# Reading a predicted PilW interface, one change at a time

The surface of the target that this binder covers is built from helices and neighbouring loops, and it mixes charged, polar and greasy side chains. The target is PilW, a type IV pilus biogenesis and stability protein from Rhodocyclales. The binder is a 63-residue minibinder. Every structure and every shift in binding described here is computed; none has been measured.

Target sequence: MRPIGWSSAGQNTSNPASQGCERGGGVTRIITSVFLVGLLAACTTTTNLAGVPEQKPVSKAPPESRARVHTELAALYYQQASFKTALAEIDAALRVDAAYAPAYDMRGLVYMQLGERVLASDSFRKAIDLTPNDPDVRNNYGWFLCTTGQPQAGLAQLELAWKNPLYDTPGRALANASRCADEAGDRAQAKILRERAAAYGETWNEPRTPENLLRPDNNSPK

Starting binder sequence: MTEAQKKELAFLAEQIEASEEILEERIEDAKDDPDEDTKEAIASAKAWIKFLERHYEKIYSSA

Computed backbone of the complex, before any changes:
């Protein structure tokens, strides 16, 4: 995985050979971090090949839109269980918009799958700090708490999700809460919550994992 | 075209632009050190752009 970026081209380009591009000394570090450059990666953009413009375009897209794209790509990698690559996309999202709450939520889901409880909790709590009323975050955090030995706290979070009138999929939170109550030994509550989820068309027969909550919809951008 | 459709098309256009900028950055980065991770990152960005473009055309042609 390499960082996306380019070398500064603010230097005088009249002598690109003196930029240390392709100098062999220190090859180990230069090869790894400076491949994009050798200063030269920025230098080579001035000698651009194959009809690509000689200078990199200045980004026109807002930081939030770029962070969203990176987060959507992370969700795709998450669905493939490519968790290291998903984290790299999340890092890219947060570099362009450090306040993009869905990236922290996605990071919580990835760390949850990796068994990193502290990092998952920190990530979900950051997402909540940024968007306190986001029902998708409350659902994901609630399920995390349920699966890590805190079912009462998990149920409280899931209730915040399904009671939010702006939540487009409250049945998912009710299904998660049914499972959470069942695992906590409250079978009467689990039955009631399962029936309420079914009224939204959600049928709980297997544990529902959070990865379905960030999947891009075919017809509804999230 | 409804106002909801106009908003969704505008949103998709912005996401396509952001995705194209990310793709261009990844292509430029790969010029110096292409490996399997870099190739996959380019392919993923291309696939995402195609998905967004299909969705855009579907809405536009139904208006």
């Amino acid at each position: 995985m390499r960082p996306i970026g380019w070398s500064s081209a603010g230097q005088n380009t009249s002598n690109p050979a003196s930029q240390g591009c392709e100098r062999g000394g220190g090859v180990t570090r230069i090869i790894t971090s400076v491949f994009l450059v050798g200063l030269l990666a920025a230098c080579t953009t001035t000698t651009n090949l194959a009809g690509v413009p000689e200078q990199k375009p200045v980004s026109k897209a807002p930081p939030e839109s770029r962070a969203r794209v990176h987060t959507e790509l992370a969700a795709l990698y998450y669905q493939q269980a490519s968790f290291k690559t998903a984290l790299a996309e999340i890092d890219a999202a947060l570099r362009v918009d450090a306040a993009y709450a869905p990236a922290y939520d996605m990071r919580g889901l990835v760390y949850m799958q990796l068994g990193e409880r502290v990092l998952a909790s920190d990530s979900f709590r950051k997402a909540i700090d940024l968007t306190p009323n986001d029902p998708d975050v409350r659902n994901n955090y609630g399920w995390f708490l349920c699966t890590t030995g805190q079912p009462q706290a998990g149920l409280a979070q899931l209730e915040l999700a399904w009671k939010n009138p702006l939540y487009d999929t409250p049945g998912r939170a009710l299904a998660n809460a049914s499972r959470c109550a069942d695992e906590a030994g409250d079978r009467a509550q689990a039955k009631i919550l399962r029936e309420r989820a079914a009224a939204y068309g959600e049928t709980w027969n297997e544990p529902r994992t959070p990865e379905n909550l960030l999947r891009p919809d075919n017809n509804s951008p999230k | 075209m409804t106002e909801a459709q106009k908003k969704e098309l505008a949103f998709l256009a912005e996401q396509i632009e952001a995705s194209e900028e990310i793709l261009e950055e990844r292509i430029e980065d790969a010029k110096d050190d292409p490996d399997e991770d870099t190739k996959e990152a380019i392919a993923s960005a291309k696939a995402w752009i195609k998905f967004l473009e299909r969705h855009y055309e579907k809405i536009y042609s139904s208006a």

In the starting model, the binder's helix 1 lies along target residues Ser65, Arg66, Arg68, Val69 and His70. Its Glu21 reaches the target loop Ser59–Ala61 and also pairs with Arg66, while Glu25 pairs with Arg66 and Arg26 with Glu89. On helix 2, Trp48 covers Glu72 and Leu73, and Ser44 hydrogen-bonds to Tyr77. Each step below is compared with the parent sequence, meaning the best design so far.

## Step 1: Glu40Val + Ala41Leu

Both residues sit on helix 2 of the binder, where each only grazes the target's Tyr77. Is the Glu40Val + Ala41Leu variant predicted to be a stronger binder?

Result: No, it is predicted to be a weaker binder, so the parent sequence stays. Val40 and Leu41 both rest more fully against Tyr77, but the binder shifts and Glu25 loses its salt bridge with Arg66. That lost charge pairing may outweigh the added greasy contact.

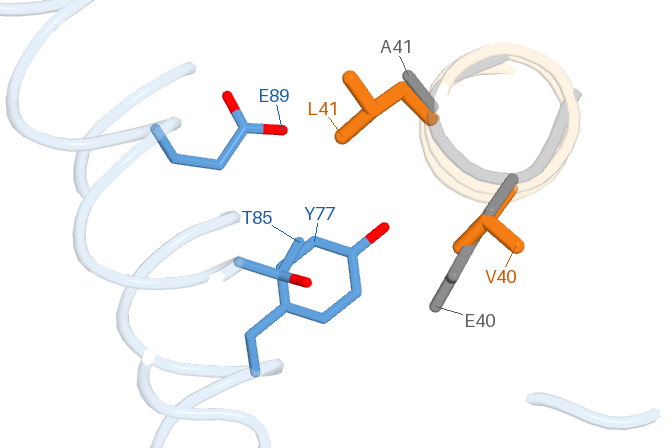
Close-up of Glu40Val + Ala41Leu near target residues Tyr77, Thr85 and Glu89, with the old side chains gray, the new ones orange and the target's residues blue. Only one of the repeated predictions is pictured each time, with dashes for its possible hydrogen bonds; the text goes by what most predictions agree on, which may be fewer bonds.

## Step 2: Glu8Met + Thr38Ser

Glu8 is near the start of helix 1 and Thr38 is in helix 2; neither has a lasting contact with the target. If you have time, could you check for me whether Glu8Met + Thr38Ser is expected to give the target a stronger partner than the parent sequence?

Result: No, a weaker one is predicted, and the parent sequence is kept. Met8 now meets the target's Leu214, as does the binder's His55 after a shift in placement, while Ser38 still touches nothing. The contacts gained do not explain the loss.

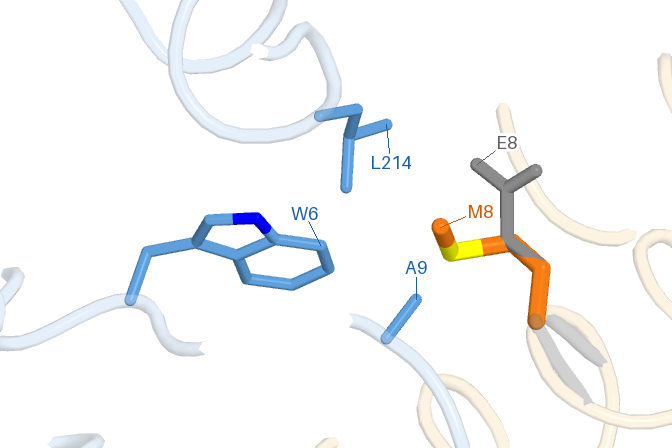
Close-up of Glu8Met, with target residues Trp6, Ala9 and Leu214 drawn.

## Step 3: Glu8Tyr + Gln15Glu

Glu8 is again without a target contact, while Gln15, further along helix 1, lies against the target's Arg68. Determine whether predicted binding rises after Glu8Tyr + Gln15Glu.

Result: No, it stays about flat in the prediction, and the parent sequence is unchanged. Tyr8 brushes Leu214 and Arg215. Glu15 gains a salt bridge with Arg68 but also comes close to Glu72, another acid, so attraction and repulsion may roughly cancel.

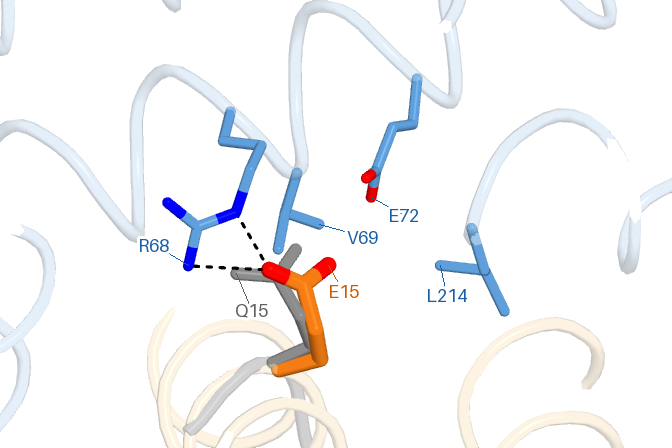
Close-up of Gln15Glu, with target residues Arg68, Val69, Glu72 and Leu214 drawn.

## Step 4: Glu21Asp + Glu25Lys

Both are acids on helix 1. Glu21 lies against Ser59, Lys60 and Ala61 of the target, hydrogen-bonds to Ser59 and to the backbone of Lys60 and Ala61, and pairs with Arg66. Glu25 pairs with Arg66 too. Which direction does the predicted affinity for the target move with Glu21Asp + Glu25Lys?

Result: Downward, and by a large margin; the parent sequence stays. The model gives no trustworthy placement, so the new contacts cannot be read. A likely factor is charge: Lys25 would bring a positive group towards Arg66, where an acid had been. The shorter Asp21 may also matter, and the two effects are not separated.

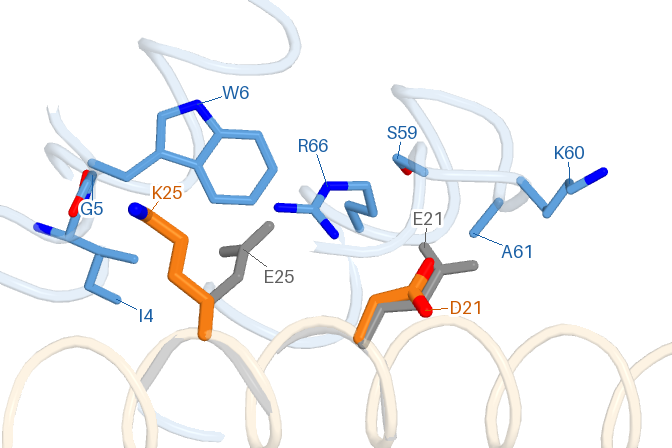
Close-up of Glu21Asp + Glu25Lys laid onto the earlier design's pose, with target residues Ile4, Gly5, Trp6, Ser59, Lys60, Ala61 and Arg66 drawn.

## Step 5: Glu8Leu + Trp48Ile

Glu8 has no partner on the target, whereas Trp48 on helix 2 covers the target's Glu72 and Leu73. How would predicted binding to the target shift if the binder took on Glu8Leu + Trp48Ile?

Result: It would probably weaken a great deal, so the parent sequence is retained. Leu8 still finds no contact. Ile48 reaches Glu72, Leu73 and Leu76, but it is smaller than Trp and has no aromatic ring, so it may cover this patch less well.

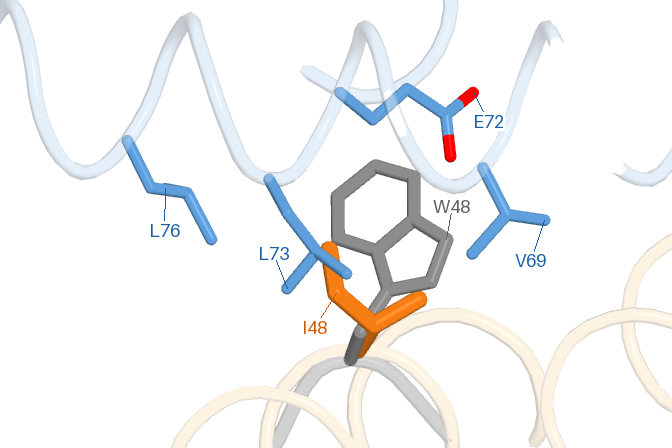
Close-up of Trp48Ile, with target residues Val69, Glu72, Leu73 and Leu76 drawn.

## Step 6: Gln15Glu + Ile22Glu

On helix 1, Gln15 lies against the target's Arg68, and Ile22 fits against Arg66, Val69 and His70. Does Gln15Glu + Ile22Glu make the predicted binder–target association less stable?

Result: Yes, the association is predicted to become far less stable, and the parent sequence stands. No reliable placement emerges, so new contacts are unknown. Gln15Glu was roughly neutral beside Glu8Tyr, which throws suspicion on Ile22Glu: a charged side chain is a poor substitute for a greasy one against Val69.

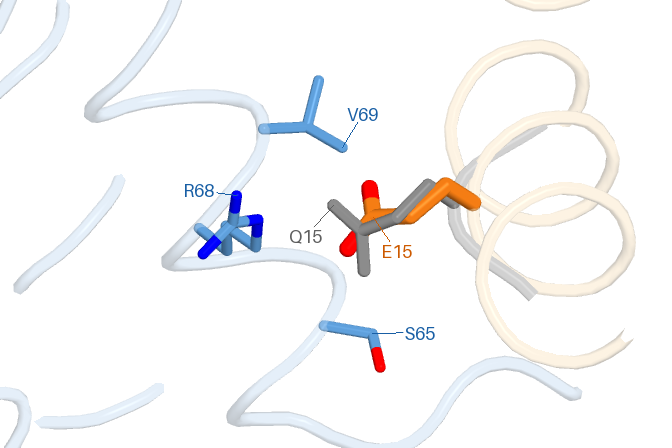
Close-up of Gln15Glu laid onto the earlier design's pose, with target residues Ser65, Arg68 and Val69 drawn.

## Step 7: Glu14Asp + Asp32Lys

Glu14 on helix 1 touches Pro62 and Ser65 of the target and hydrogen-bonds to Ser65. Asp32 is in the binder's loop, away from the target. Is the Glu14Asp + Asp32Lys variant predicted to be a stronger binder?

Result: No, it is predicted to bind about as well, and the parent sequence is kept. Asp14 loses its hold on the target, and Lys32 makes no contact. Asp keeps the charge but is shorter, which may be why it falls short; the modelled interface seems to tolerate that loss.

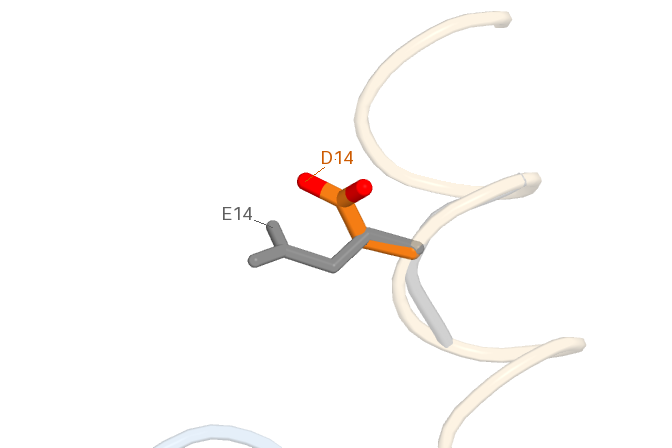
Close-up of Glu14Asp, where no target residue is close enough to be drawn.

## Step 8: Glu17Gln + His55Lys

Glu17 on helix 1 skims Lys60 and Ala61 of the target. His55, on helix 2, has no target contact. If you have time, could you check for me whether Glu17Gln + His55Lys is expected to give the target a stronger partner than the parent sequence?

Result: Yes, a stronger partner is predicted, and both changes are carried forward into a new parent sequence. The binder settles in a different placement, yet Gln17 still only skims Lys60 and Ala61, and Lys55 touches nothing. These contacts do not account for the gain, and neither change can claim it alone.

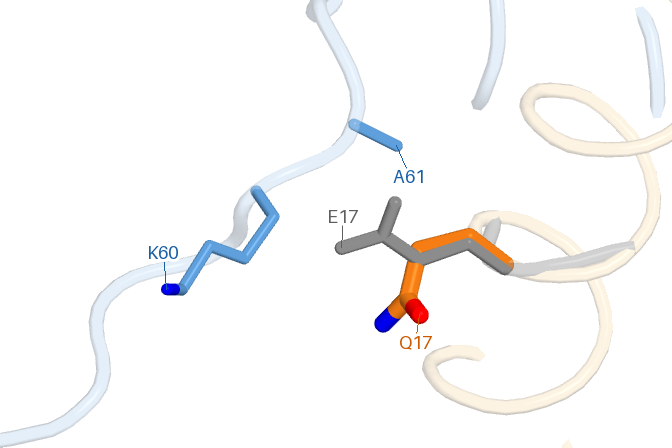
Close-up of Glu17Gln, with target residues Lys60 and Ala61 drawn.

## Step 9: Glu14Tyr + Ser19Trp

In the new parent sequence, Glu14 still holds Pro62 and Ser65 of the target, and Ser19, also on helix 1, grazes Val69. Determine whether predicted binding rises after Glu14Tyr + Ser19Trp.

Result: No, it falls sharply in the prediction, and the parent sequence remains. Tyr14 has no lasting contact, while Trp19 lies against Glu72 in a changed placement. Two large aromatic side chains probably do not fit where a slim acid and a small Ser had sat.

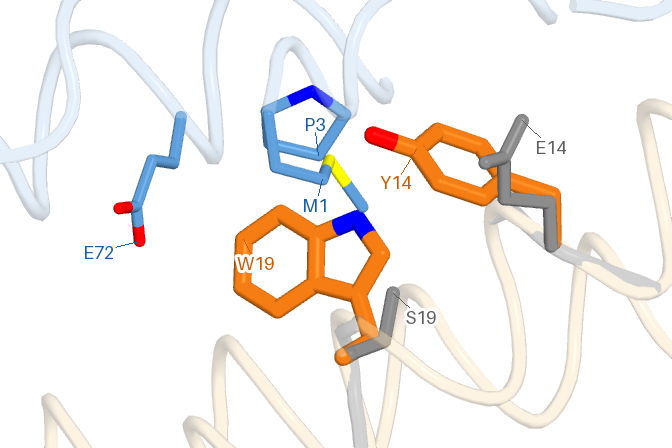
Close-up of Glu14Tyr + Ser19Trp, with target residues Met1, Pro3 and Glu72 drawn.

## Step 10: Glu14Asp + Phe51Ala

Glu14 contacts Pro62 and Ser65 of the target, and Phe51 on helix 2 rests against Pro221. Which direction does the predicted affinity for the target move with Glu14Asp + Phe51Ala?

Result: Downward, and the parent sequence is unchanged. Asp14 now only brushes Ser14, Gln19 and Arg68 of the target, and Ala51 touches nothing. Since Glu14Asp was about neutral in its earlier pairing, the loss of Phe51's greasy ring is the likelier cause, though not a proven one.

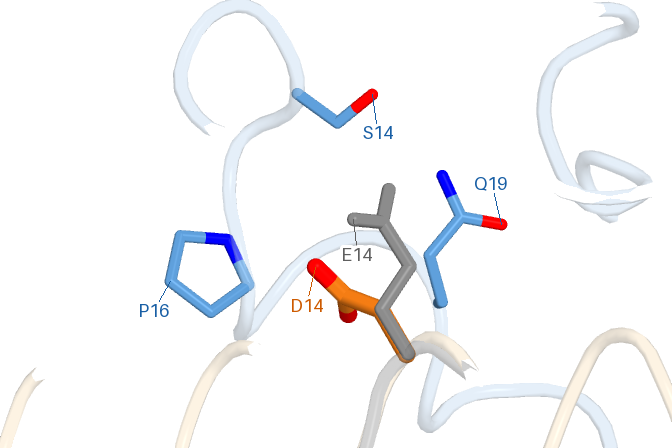
Close-up of Glu14Asp, with target residues Ser14, Pro16 and Gln19 drawn.

## Step 11: Gln17Glu + Glu40Ala

Gln17 on helix 1 skims Lys60 and Ala61 of the target, and Glu40 on helix 2 now rests against Tyr77. How would predicted binding to the target shift if the binder took on Gln17Glu + Glu40Ala?

Result: It would likely weaken, so the parent sequence stays. Glu17 brushes only Lys60, and Ala40 barely reaches Tyr77. The small Ala side chain offers less surface to Tyr77, which may contribute, but the return to Glu17 could matter as well.

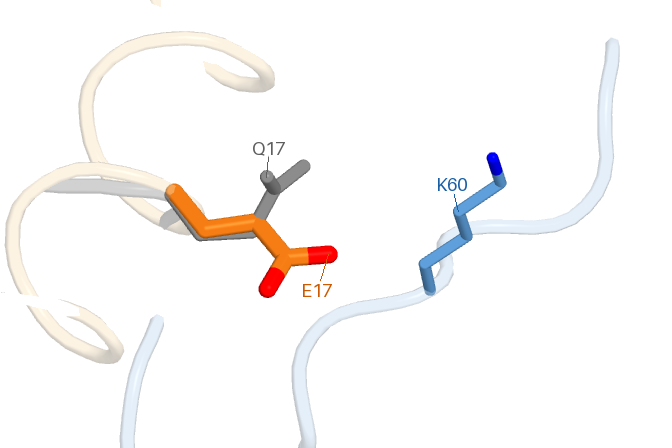
Close-up of Gln17Glu, with target residue Lys60 drawn.

## Step 12: Glu20Lys + Arg26Asp

Both are on helix 1. Glu20 has no target contact, while Arg26 forms a salt bridge with the target's Glu89. Does Glu20Lys + Arg26Asp make the predicted binder–target association less stable?

Result: Yes, the association is predicted to become much less stable, and the parent sequence is retained. Neither Lys20 nor Asp26 holds a target residue. Turning position 26 from positive to negative removes the attraction to Glu89 and probably replaces it with repulsion.

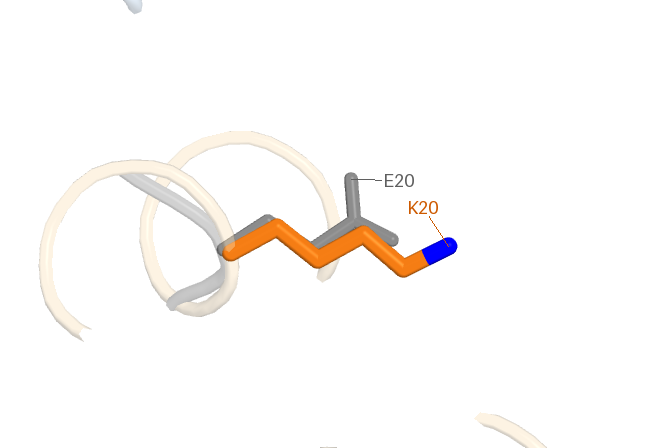
Close-up of Glu20Lys, where no target residue is close enough to be drawn.

## Step 13: Arg26Trp + Tyr56Trp

Arg26 pairs with the target's Glu89, and Tyr56 on helix 2 has no target contact. Is the Arg26Trp + Tyr56Trp variant predicted to be a stronger binder?

Result: No, it is predicted to be a far weaker binder, and the parent sequence stands. Trp26 lies against Glu89, and Trp56 still touches nothing. A likely reason is that Trp has no charge with which to replace the salt bridge.

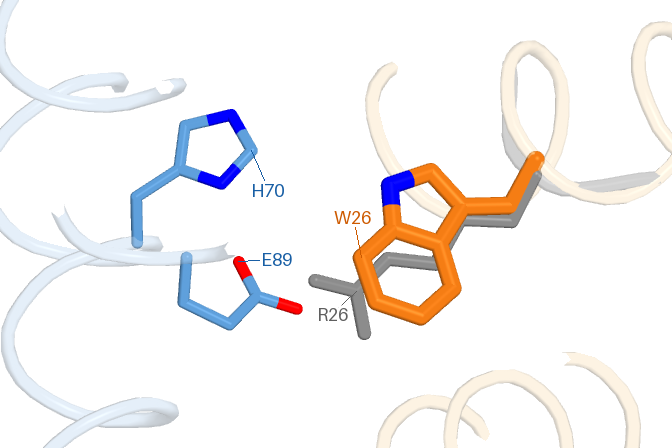
Close-up of Arg26Trp, with target residues His70 and Glu89 drawn.

## Step 14: Arg26Tyr + Glu40His

Arg26 on helix 1 still pairs with Glu89 of the target, and Glu40 on helix 2 rests against Tyr77. If you have time, could you check for me whether Arg26Tyr + Glu40His is expected to give the target a stronger partner than the parent sequence?

Result: Yes, a stronger partner is predicted, and both changes are carried forward into the parent sequence. Tyr26 hydrogen-bonds to His70 and Glu89 and lies against His70, while His40 keeps contact with Tyr77. Tyr joins an aromatic ring to a polar hydroxyl, which may suit this mixed spot, but the share owed to His40 is unknown.

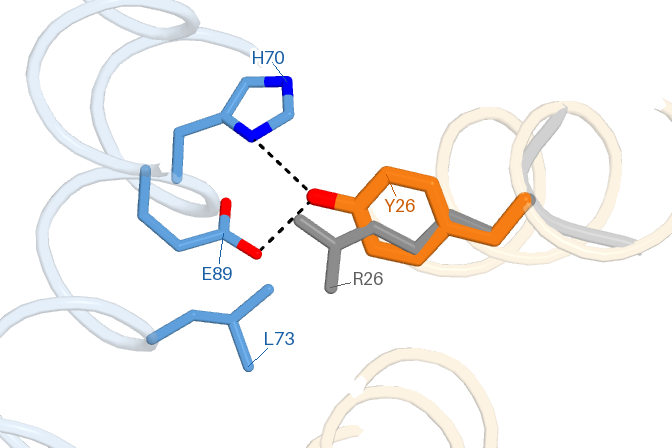
Close-up of Arg26Tyr, with target residues His70, Leu73 and Glu89 drawn.

## Step 15: Glu24Ile + Ala47Leu

Glu24 on helix 1 has no target contact. Ala47 on helix 2 fits against the target's Leu213. Determine whether predicted binding rises after Glu24Ile + Ala47Leu.

Result: No, it falls steeply in the prediction, and the parent sequence is kept. Ile24 gains nothing, Leu47 loses Leu213, and Phe51 nearby lets go of Thr209 and Pro210. Leu47 may simply be too bulky for a place that holds a small Ala.

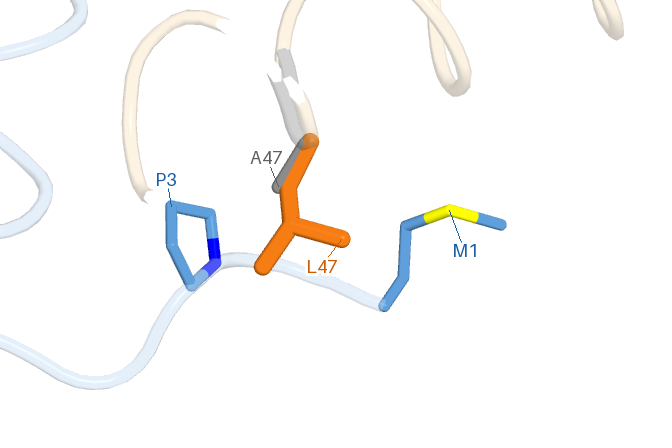
Close-up of Ala47Leu, with target residues Met1 and Pro3 drawn.

## Step 16: Gln15Asp + Ser44Leu

Gln15 on helix 1 lies against Arg68 of the target, and Ser44 on helix 2 hydrogen-bonds to Tyr77. Which direction does the predicted affinity for the target move with Gln15Asp + Ser44Leu?

Result: Nowhere much; it is predicted to stay put, and so does the parent sequence. Asp15 forms a salt bridge with Arg68 and touches Val69. Leu44 gives up the hydrogen bond but covers Leu73, Leu76 and Tyr77, while Phe51 loses Thr209. The gains and losses may balance.

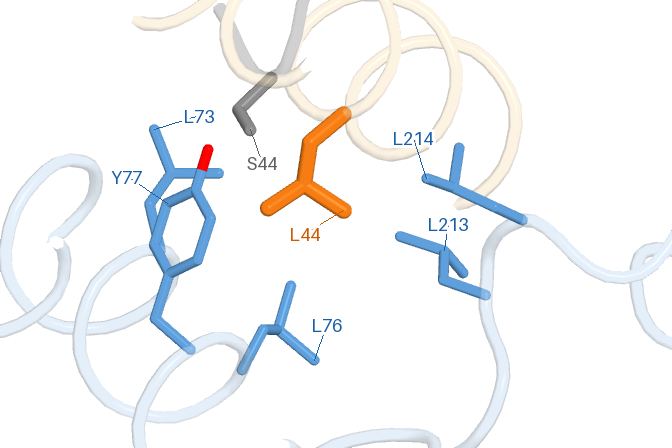
Close-up of Ser44Leu, with target residues Leu73, Leu76, Tyr77, Leu213 and Leu214 drawn.

## Step 17: Glu14Phe + Glu21Tyr

On helix 1, Glu14 touches Pro62 and Ser65 of the target and hydrogen-bonds to Ser65. Glu21 lies against Lys60 and Ala61, with a hydrogen bond to the backbone of Ala61. How would predicted binding to the target shift if the binder took on Glu14Phe + Glu21Tyr?

Result: It would probably weaken greatly, so the parent sequence remains. The model finds no dependable placement, and the new contacts stay unknown. Both changes swap an acid for a bulky uncharged ring, and the one at position 21 also removes a negative charge beside Lys60.

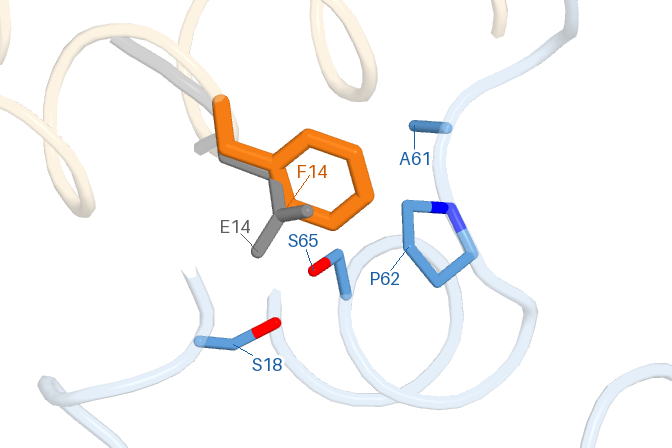
Close-up of Glu14Phe laid onto the earlier design's pose, with target residues Ser18, Ala61, Pro62 and Ser65 drawn.

## Step 18: Ser19Leu + Glu21Tyr

Ser19 on helix 1 lies against the target's Val69, and Glu21 holds Lys60 and Ala61 as before. Does Ser19Leu + Glu21Tyr make the predicted binder–target association less stable?

Result: Yes, the association is predicted to become far less stable, and the parent sequence is unchanged. Again no dependable placement appears. Losing the acid beside Lys60 is a plausible cause, but the larger Leu19 may share the blame.

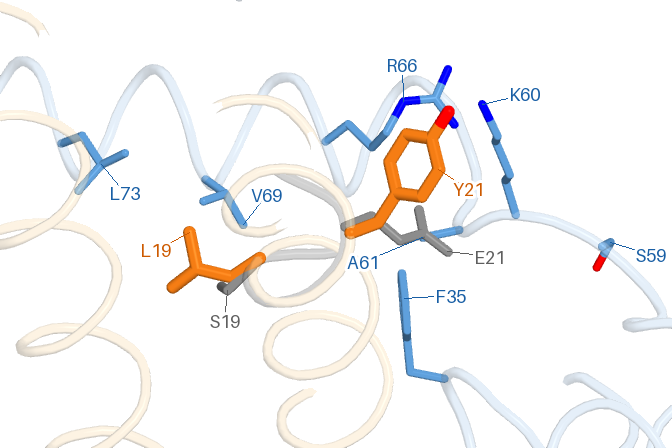
Close-up of Ser19Leu + Glu21Tyr laid onto the earlier design's pose, with target residues Phe35, Ser59, Lys60, Ala61, Arg66, Val69 and Leu73 drawn.

## The best design

Which sequence comes out ahead? It is the starting binder with Glu17Gln, His55Lys, Arg26Tyr and Glu40His, and it is predicted to bind far better than the start.

Best binder sequence: MTEAQKKELAFLAEQIQASEEILEEYIEDAKDDPDEDTKHAIASAKAWIKFLERKYEKIYSSA

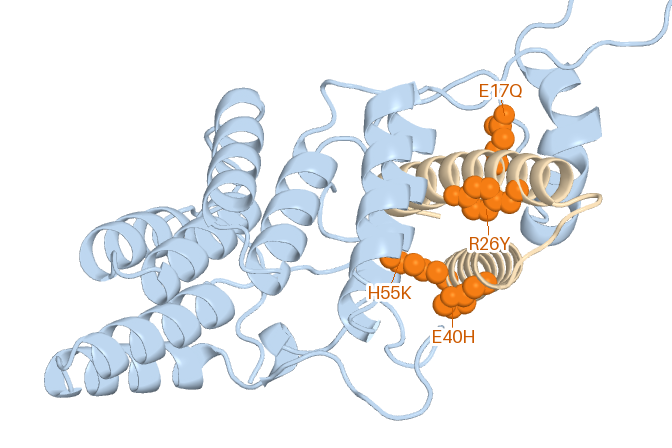
The whole final complex, with the target pale blue, the binder pale orange and the side chains that differ from the start shown as orange spheres.

## What this target wants from a binder

Which positions carry the predicted interface? On helix 1, the predictions favor keeping Glu21, an acid that reaches the target's Lys60–Ala61 loop; every variant that changes it does far worse, though always alongside a second change. Ile22 belongs against Val69 and His70, where a greasy side chain looks better than an acid. Position 26 faces His70 and Glu89: Tyr is favored there, while Asp and Trp both come with large losses.

On helix 2, the predictions favor a broad aromatic at Trp48 over Glu72 and Leu73, a small Ala47 beside Leu213, and Phe51 against the target's loop at Thr209 and Pro210. Position 40 meets Tyr77, and only His arrives with a gain; Val and Ala come with losses.

Where is there room to vary? Position 15 accepts Gln, Glu or Asp near Arg68, as long as its partner change is harmless. Position 44 seems to allow either Ser or Leu. Glu14 can probably shorten to Asp, but aromatics there accompany large losses.

What should be avoided? The predictions speak against large side chains at Ser19, an acid facing Glu89, and a positive charge facing Arg66. Because the changes were made in pairs, each lesson is a lead to test singly, not a settled rule.